Scientist: The target is Ribonuclease P protein component 1: MRTKYNIARHELIGLDVAVMRSRNKSQVGLKGKIVDETAKTIIIGLNGNAEKSKRRVIPKAGTIFRVALDKGKVDIDGDIILGRPEDRIKKKLKKM

The starting minibinder is: SYDEGLTDDQRQQAEAYANMTYDKGLDEVGEDASDEELLNAMADHLRDAARENGIPKKVSQWAVYLMVRMVVYDNPRMIERLLRRAGLPQ

This is the structural model for those sequences.
């Protein structure tokens, strides 16, 4: 059900993720699981283990995230997922 | 609670400091340390960096916010408590 067109309306915590593009080139290639999300950042746990793995703060703006879904991988433009998760997931965000 | 007070460069600076102090804090206290021990070590490293580099207070405050979220990411009440102790009202 999650697609590149509706992923911004779904919870991202728990998804496997890789940073494919970033304004900070040292972050390109980082991967793990999404453990937290703020309005402007994604926090990932490296090593694929969400609990007490090493953490990194990755900005949403200017970043392309590749997330793993059941049917394959989807690239998400971090600019389209700006905003608090609770605001983004609610139905009022349809006009995005 | 208004986050538009930082430029893009300042926001990136705070993110970089949060990631750097996290690595230094873990190296100092080890992976078995409590969340509070790790955060205290990170805060010490941030204080040293701010003194050495002249980091604006707003950048340091945002870095502290990110540091708390990195360490205590799934406990909103603990996050609120720690931010209040750090002088970051919300």
């Amino acid at each position: 059900m999650r697609t590149k067109y509706n992923i911004a309306r779904h919870e991202l915590i728990g998804l496997d993720v890789a940073v494919m593009r970033s304004r900070n080139k040292s972050q390109v290639g980082l991967k793990g699981k999404i453990v937290d999300e703020t309005a402007k950042t994604i926090i990932i746990g490296l090593n694929g283990n969400a609990e007490k793995s090493k953490r990194r703060v990755i900005p949403k703006a200017g970043t392309i995230f590749r997330v793993a879904l059941d049917k394959g991988k989807v690239d998400i433009d971090g600019d389209i997922i700006l905003g608090r998760p609770e605001d983004r997931i609610k139905k009022k965000l349809k006009k995005m | 609670s208004y986050d538009e007070g930082l430029t893009d460069d300042q926001r990136q600076q705070a993110e970089a400091y949060a990631n750097m102090t996290y690595d230094k804090g873990l190296d100092e206290v080890g992976e078995d340390a409590s969340d509070e021990e790790l955060l205290n070590a990170m805060a010490d490293h941030l204080r040293d960096a701010a003194r050495e580099n002249g980091i604006p207070k707003k950048v340091s405050q945002w870095a502290v916010y990110l540091m708390v979220r990195m360490v205590v990411y799934d406990n909103p009440r603990m996050i609120e408590r720690l931010l209040r102790r750090a002088g970051l009202p919300q």

Colleague: All structures and effects on binding here come from computation, not measurement.

Scientist: The first variant changes binder aspartate 23 to isoleucine and tyrosine 73 to methionine. The aspartate forms a salt bridge with target Arg56, and the tyrosine rests on target Val35, Asp36 and Arg55. Is it worth pursuing?

Colleague: No, predicted binding is far worse. The binder has no reliable placement, perhaps partly because isoleucine cannot pair with a charge.

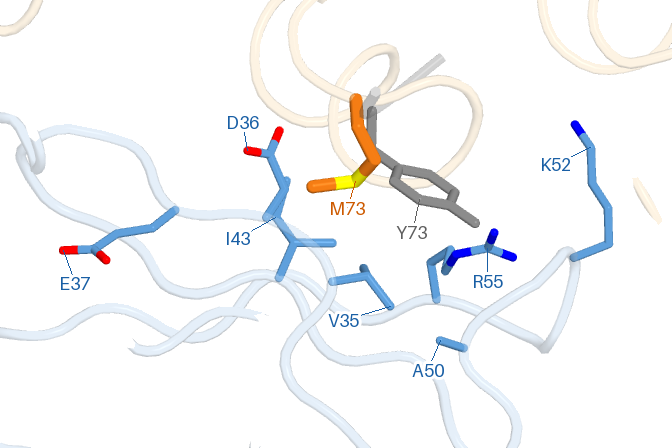
Tyrosine 73 to methionine, overlaid on the parent pose, with the old side chain gray, the new orange, and target residues including Val35, Asp36 and Arg55 blue. Throughout, dashed lines are the polar contacts of just the one model drawn; some don't hold up in repeat predictions, and the text doesn't count them.

Scientist: Binder Asn19 touches target Arg56 and hydrogen-bonds to the target's Val57 backbone. Does asparagine 19 to glutamate, with tyrosine 73 to serine, weaken or strengthen the association?

Colleague: It greatly weakens the modelled association, leaving the pose uncertain. Glutamate may be a poor substitute for a neutral amide beside the backbone.

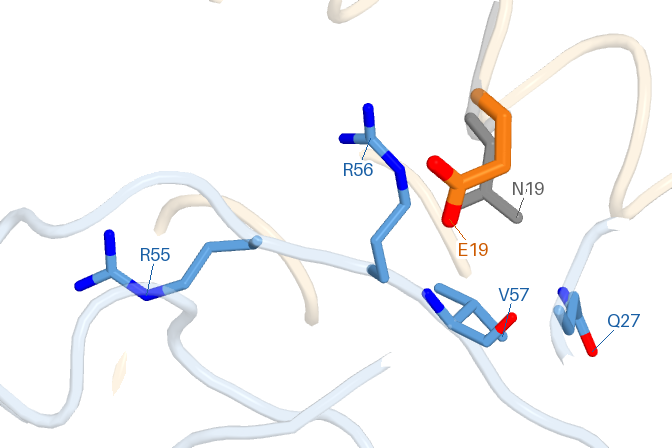
Asparagine 19 to glutamate, overlaid on the parent pose near target Arg56 and Val57.

Scientist: Binder Arg69 pairs with target Asp36, bonds to the target's Glu37 backbone and touches its Thr38. Would asparagine 19 to tyrosine with arginine 69 to serine be preferred over the parent sequence?

Colleague: No, the parent is predicted to bind far better. No dependable complex emerges; serine presumably cannot replace arginine's reach and charge.

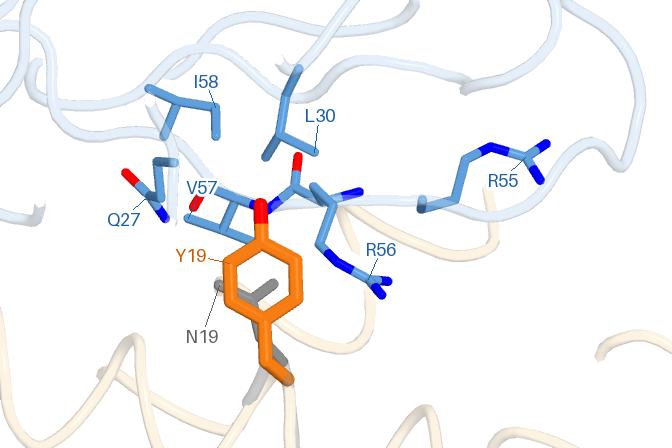
Asparagine 19 to tyrosine, overlaid on the parent pose near target Arg56 and Val57.

Scientist: Consider aspartate 3 to glutamate with methionine 70 to phenylalanine. The aspartate pairs with target Lys40, while the methionine nestles against target Ile43, Arg55, Arg56 and Val57. Is binding raised, lowered or preserved?

Colleague: Sharply lowered in the prediction, with no trustworthy pose to show why.

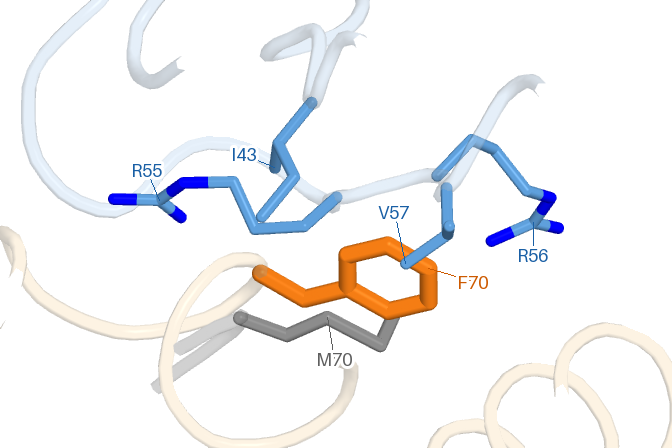
Methionine 70 to phenylalanine, overlaid on the parent pose near target Ile43 and Val57.

Scientist: Tell me if methionine 70 to phenylalanine alone compromises binding.

Colleague: Yes, severely, by prediction. This change suffices to unsettle the pose, suggesting that a rigid ring fits poorly where flexible methionine sits.

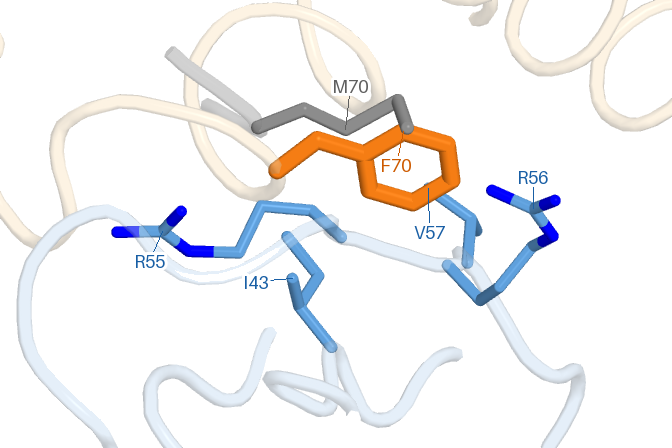
Methionine 70 to phenylalanine, overlaid on the parent pose beside target Ile43, Arg55 and Val57.

Scientist: Aspartate 23 to glutamine and arginine 69 to tyrosine replace the partners of target Arg56 and Asp36. Is that variant worth pursuing?

Colleague: No, it is expected to bind much worse. Its placement is unresolved, plausibly because neutral side chains cannot keep those salt bridges.

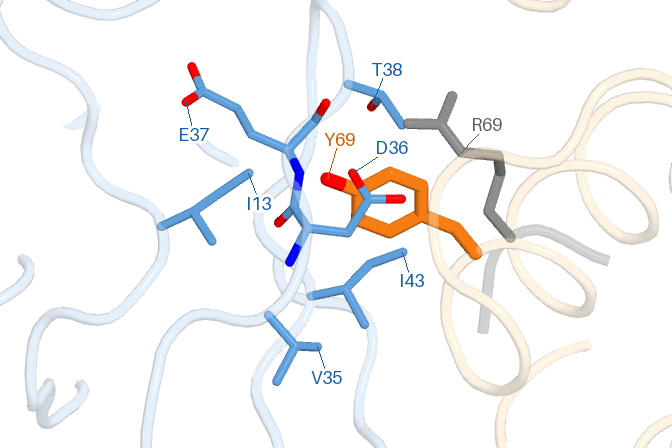
Arginine 69 to tyrosine, overlaid on the parent pose near target Asp36, Glu37 and Thr38.

Scientist: Binder Leu26 leans on target Lys54. Does leucine 26 to tryptophan, with asparagine 19 to phenylalanine, weaken or strengthen the association?

Colleague: The computed association is far weaker, with no convincing arrangement. Either added bulk or the loss of asparagine's hydrogen bond could be responsible.

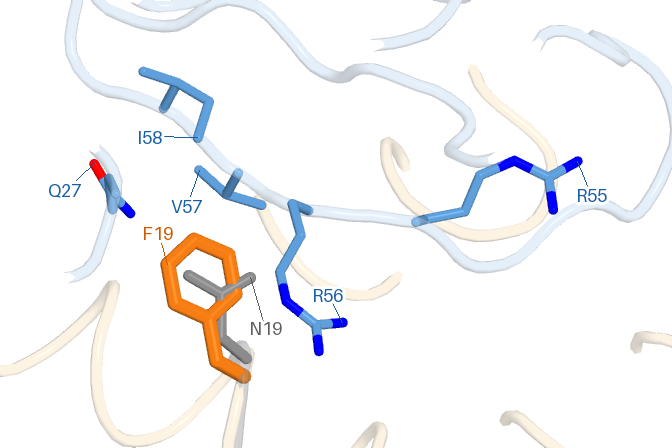
Asparagine 19 to phenylalanine, overlaid on the parent pose near target Arg56 and Val57.

Scientist: Binder Tyr22 lies against target Lys54 and Arg55, hydrogen-bonding to the latter's backbone. Would tyrosine 22 to glutamine with aspartate 23 to glutamate be preferred?

Colleague: No, the parent sequence, still the starting design, binds better in the model. The variant's pose is too uncertain to interpret, though losing the ring may cost packing.

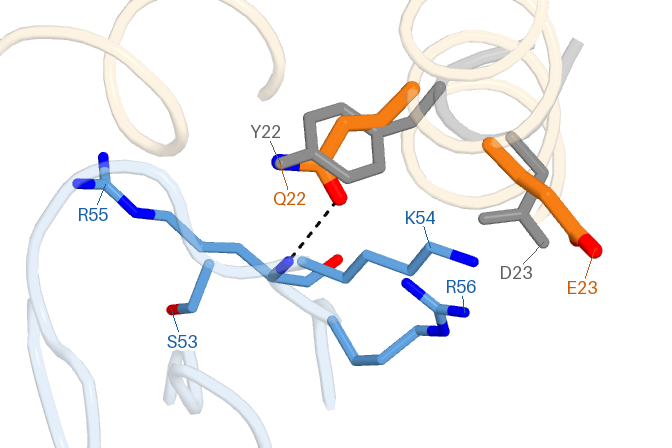
Tyrosine 22 to glutamine and aspartate 23 to glutamate, near target Lys54, Arg55 and Arg56.

Scientist: Consider glutamate 15 to isoleucine, in the binder's first helix. The glutamate touches target Thr41, Val57 and Pro59. Does this raise, lower or preserve binding?

Colleague: It raises predicted binding greatly, and this variant becomes the parent sequence. Isoleucine meets the same residues, and binder Trp62 now reaches target Lys40 and Thr41. This largely nonpolar patch probably prefers a hydrocarbon to a charge that must shed water.

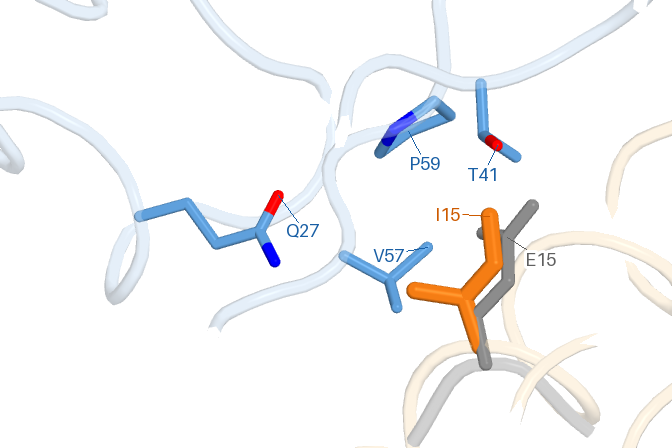
Glutamate 15 to isoleucine, beside target Thr41, Val57 and Pro59.

Scientist: Binder Gln12 contacts target Arg23 and Pro59. Tell me if glutamine 12 to leucine with tyrosine 22 to glutamine compromises binding.

Colleague: Yes, modelled binding falls steeply. Leucine keeps those contacts. Binder Gln22 retains the backbone hydrogen bond but loses the packing against target Lys54 and Arg55, which suggests the ring matters.

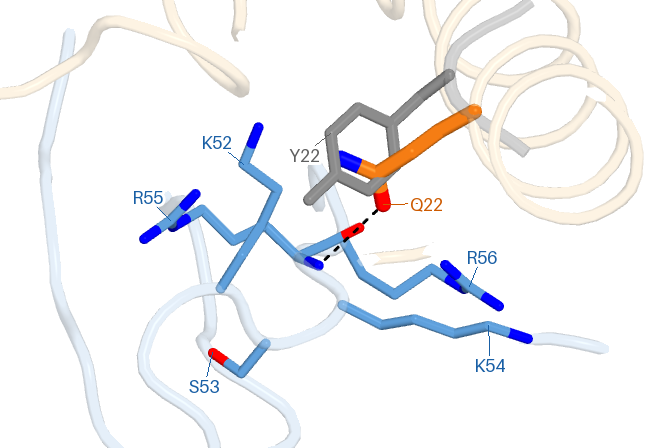
Tyrosine 22 to glutamine, beside target Lys54 and Arg55.

Scientist: Binder Arg11 sits against target Lys40. Is arginine 11 to isoleucine with tyrosine 22 to phenylalanine worth pursuing?

Colleague: Yes, it is predicted to bind better, and both changes carry forward. Isoleucine only grazes that lysine but removes a neighbouring positive charge, probably easing repulsion. Phenylalanine keeps the ring's packing without the hydrogen bond.

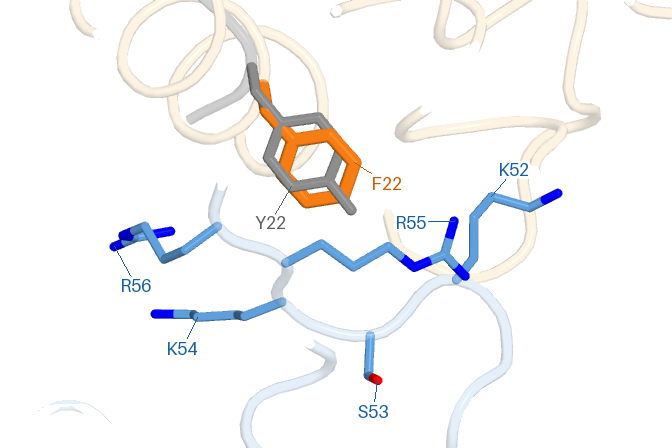
Tyrosine 22 to phenylalanine, beside target Lys54 and Arg55.

Scientist: Does methionine 70 to glutamate, where the binder's third helix meets target Ile43 and Arg55 through Val57, weaken or strengthen the association?

Colleague: It weakens it in the prediction. Glutamate keeps a backbone hydrogen bond to target Arg55 but packs only against target Val57, so it seems to fill this spot less well.

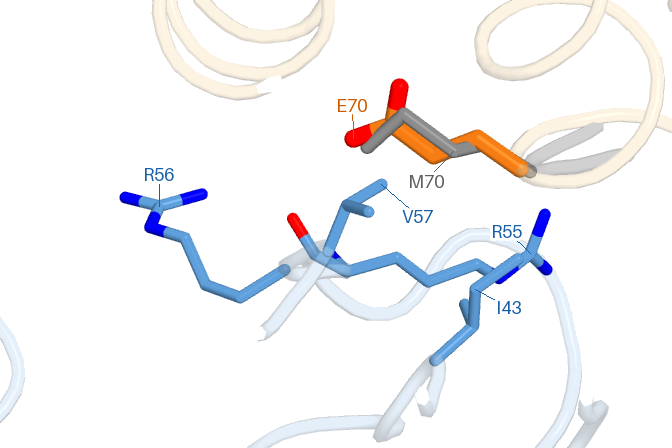
Methionine 70 to glutamate, near target Ile43, Arg55 and Val57.

Scientist: Would returning phenylalanine 22 to tyrosine, against target Lys54 and Arg55, be preferred?

Colleague: No, predicted binding is about equal, so phenylalanine stays. The hydrogen bond returns without evident net benefit. That points to binder Ile11 as the source of the earlier gain.

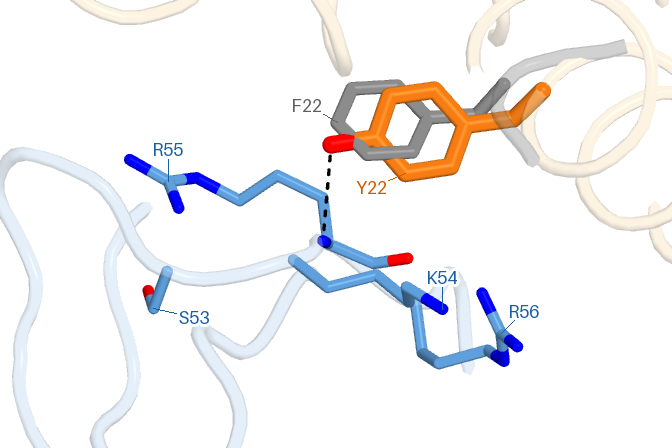
Phenylalanine 22 to tyrosine, beside target Lys54 and Arg55.

Scientist: Consider glutamine 12 to tyrosine together with methionine 70 to glutamate. The glutamine now only brushes target Arg23 and Pro59. Is binding raised, lowered or preserved?

Colleague: Computed binding is much lower. Tyrosine settles against both and bonds to the target's Ala61 backbone, but glutamate again sacrifices packing. The binder also loses Asp3's salt bridge and Phe22's contact with target Lys54, which may deepen the drop.

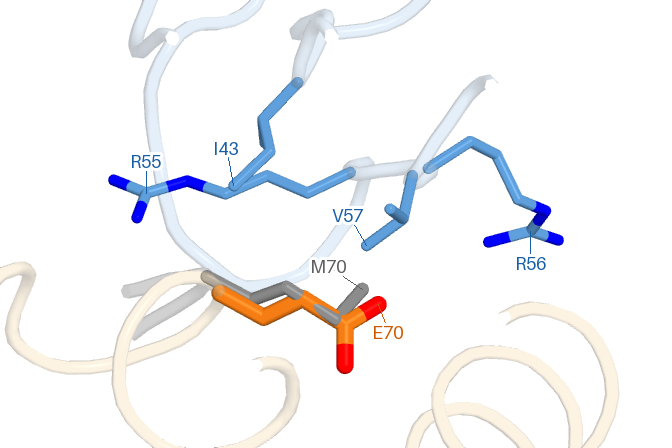
Methionine 70 to glutamate, beside target Ile43, Arg55, Arg56 and Val57.

Scientist: Binder Trp62 touches target Thr41, while binder Tyr73, in a loop, covers target Val35, Asp36 and Arg55 and bonds to the target's Ala50 backbone. Tell me if tryptophan 62 to phenylalanine with tyrosine 73 to glycine compromises binding.

Colleague: It doesn't; predicted binding strengthens, making this the parent sequence. Both new residues scarcely reach the target, while binder Ile11 and Gln12 gain contact with target Lys40 and Pro59, respectively. The contacts don't clearly explain the gain, and neither change can be credited alone.

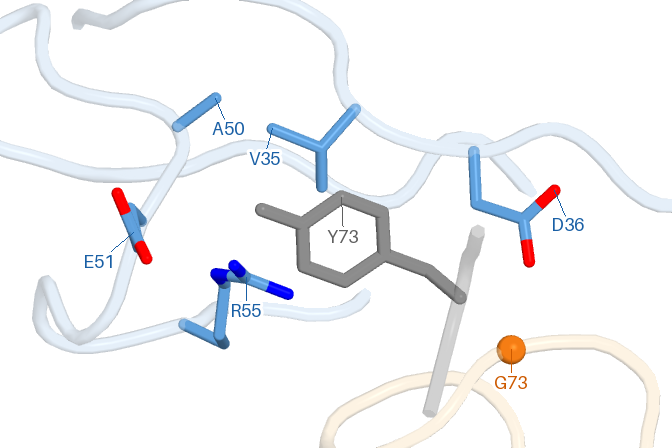
Tyrosine 73 to glycine, near target Val35, Asp36 and Arg55.

Scientist: Binder Ile15 rests on target Thr41, Val57 and Pro59, and binder Ala33, in a loop, skims target Lys52. Is isoleucine 15 to methionine with alanine 33 to aspartate worth pursuing?

Colleague: No, it is expected to bind far worse. Both positions keep their partners, leaving the cause unclear. Isoleucine's branched shape may fit better, and binder Asp74 now approaches the like charges of target Glu11 and Asp36.

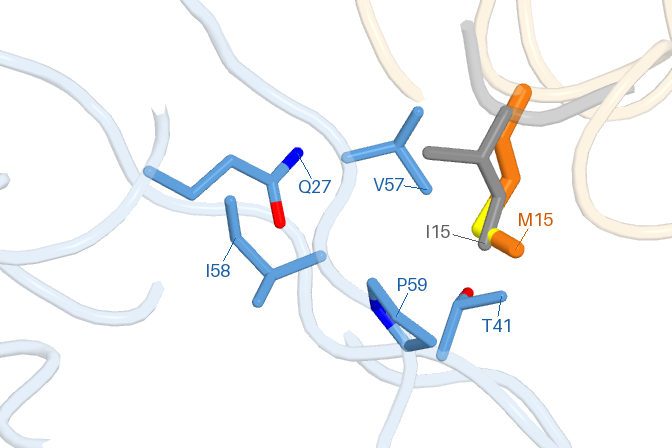
Isoleucine 15 to methionine, beside target Thr41, Val57 and Pro59.

Scientist: Binder Met70 currently contacts target Ile43, Arg55 and Val57. Does methionine 70 to tryptophan weaken or strengthen the association?

Colleague: It weakens the modelled association drastically, and no credible pose remains. As with phenylalanine, the ring is probably too bulky or rigid.

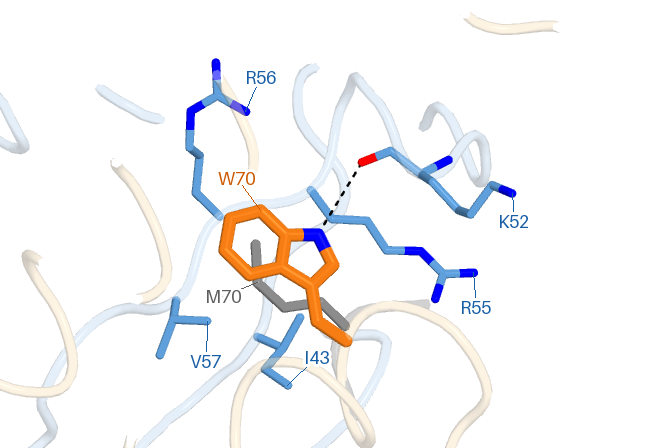
Methionine 70 to tryptophan, near target Ile43, Arg55 and Val57.

Scientist: Which design comes out best overall?

Colleague: The one combining arginine 11 to isoleucine, glutamate 15 to isoleucine, tyrosine 22 to phenylalanine, tryptophan 62 to phenylalanine and tyrosine 73 to glycine. Its interface is confidently modelled, and its predicted binding far exceeds the start's.

Its sequence is: SYDEGLTDDQIQQAIAYANMTFDKGLDEVGEDASDEELLNAMADHLRDAARENGIPKKVSQFAVYLMVRMVVGDNPRMIERLLRRAGLPQ

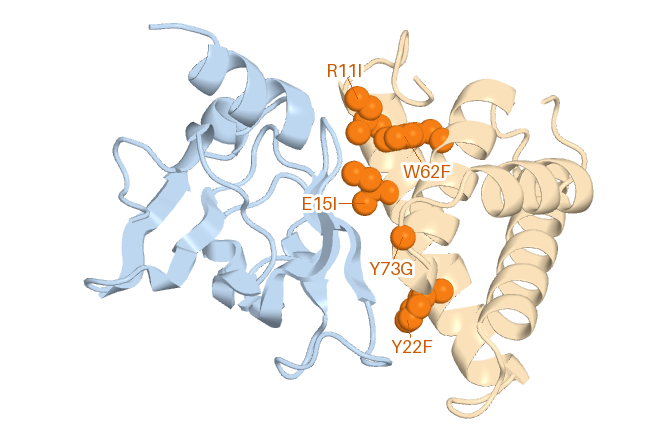
The whole final complex, with the target pale blue, the binder pale orange and side chains that differ from the start as orange spheres.

Scientist: What does this target want from a binder?

Colleague: The predictions favor nonpolar packing around target Val57, supplied by a branched isoleucine at binder position 15 and a flexible methionine at 70. They also favor an aromatic ring at binder position 22, with or without a hydroxyl, and an uncharged side chain at 11, beside target Lys40.

They support keeping binder Asn19 for its hydrogen bond, and binder Asp23 and Arg69 for salt bridges to target Arg56 and Asp36, although that evidence comes only from paired changes. Smaller residues at binder positions 62 and 73 are favored together. The choices they argue against are rings or a negative charge at 70, glutamate at 15, glutamine at 22 and a positive charge at 11.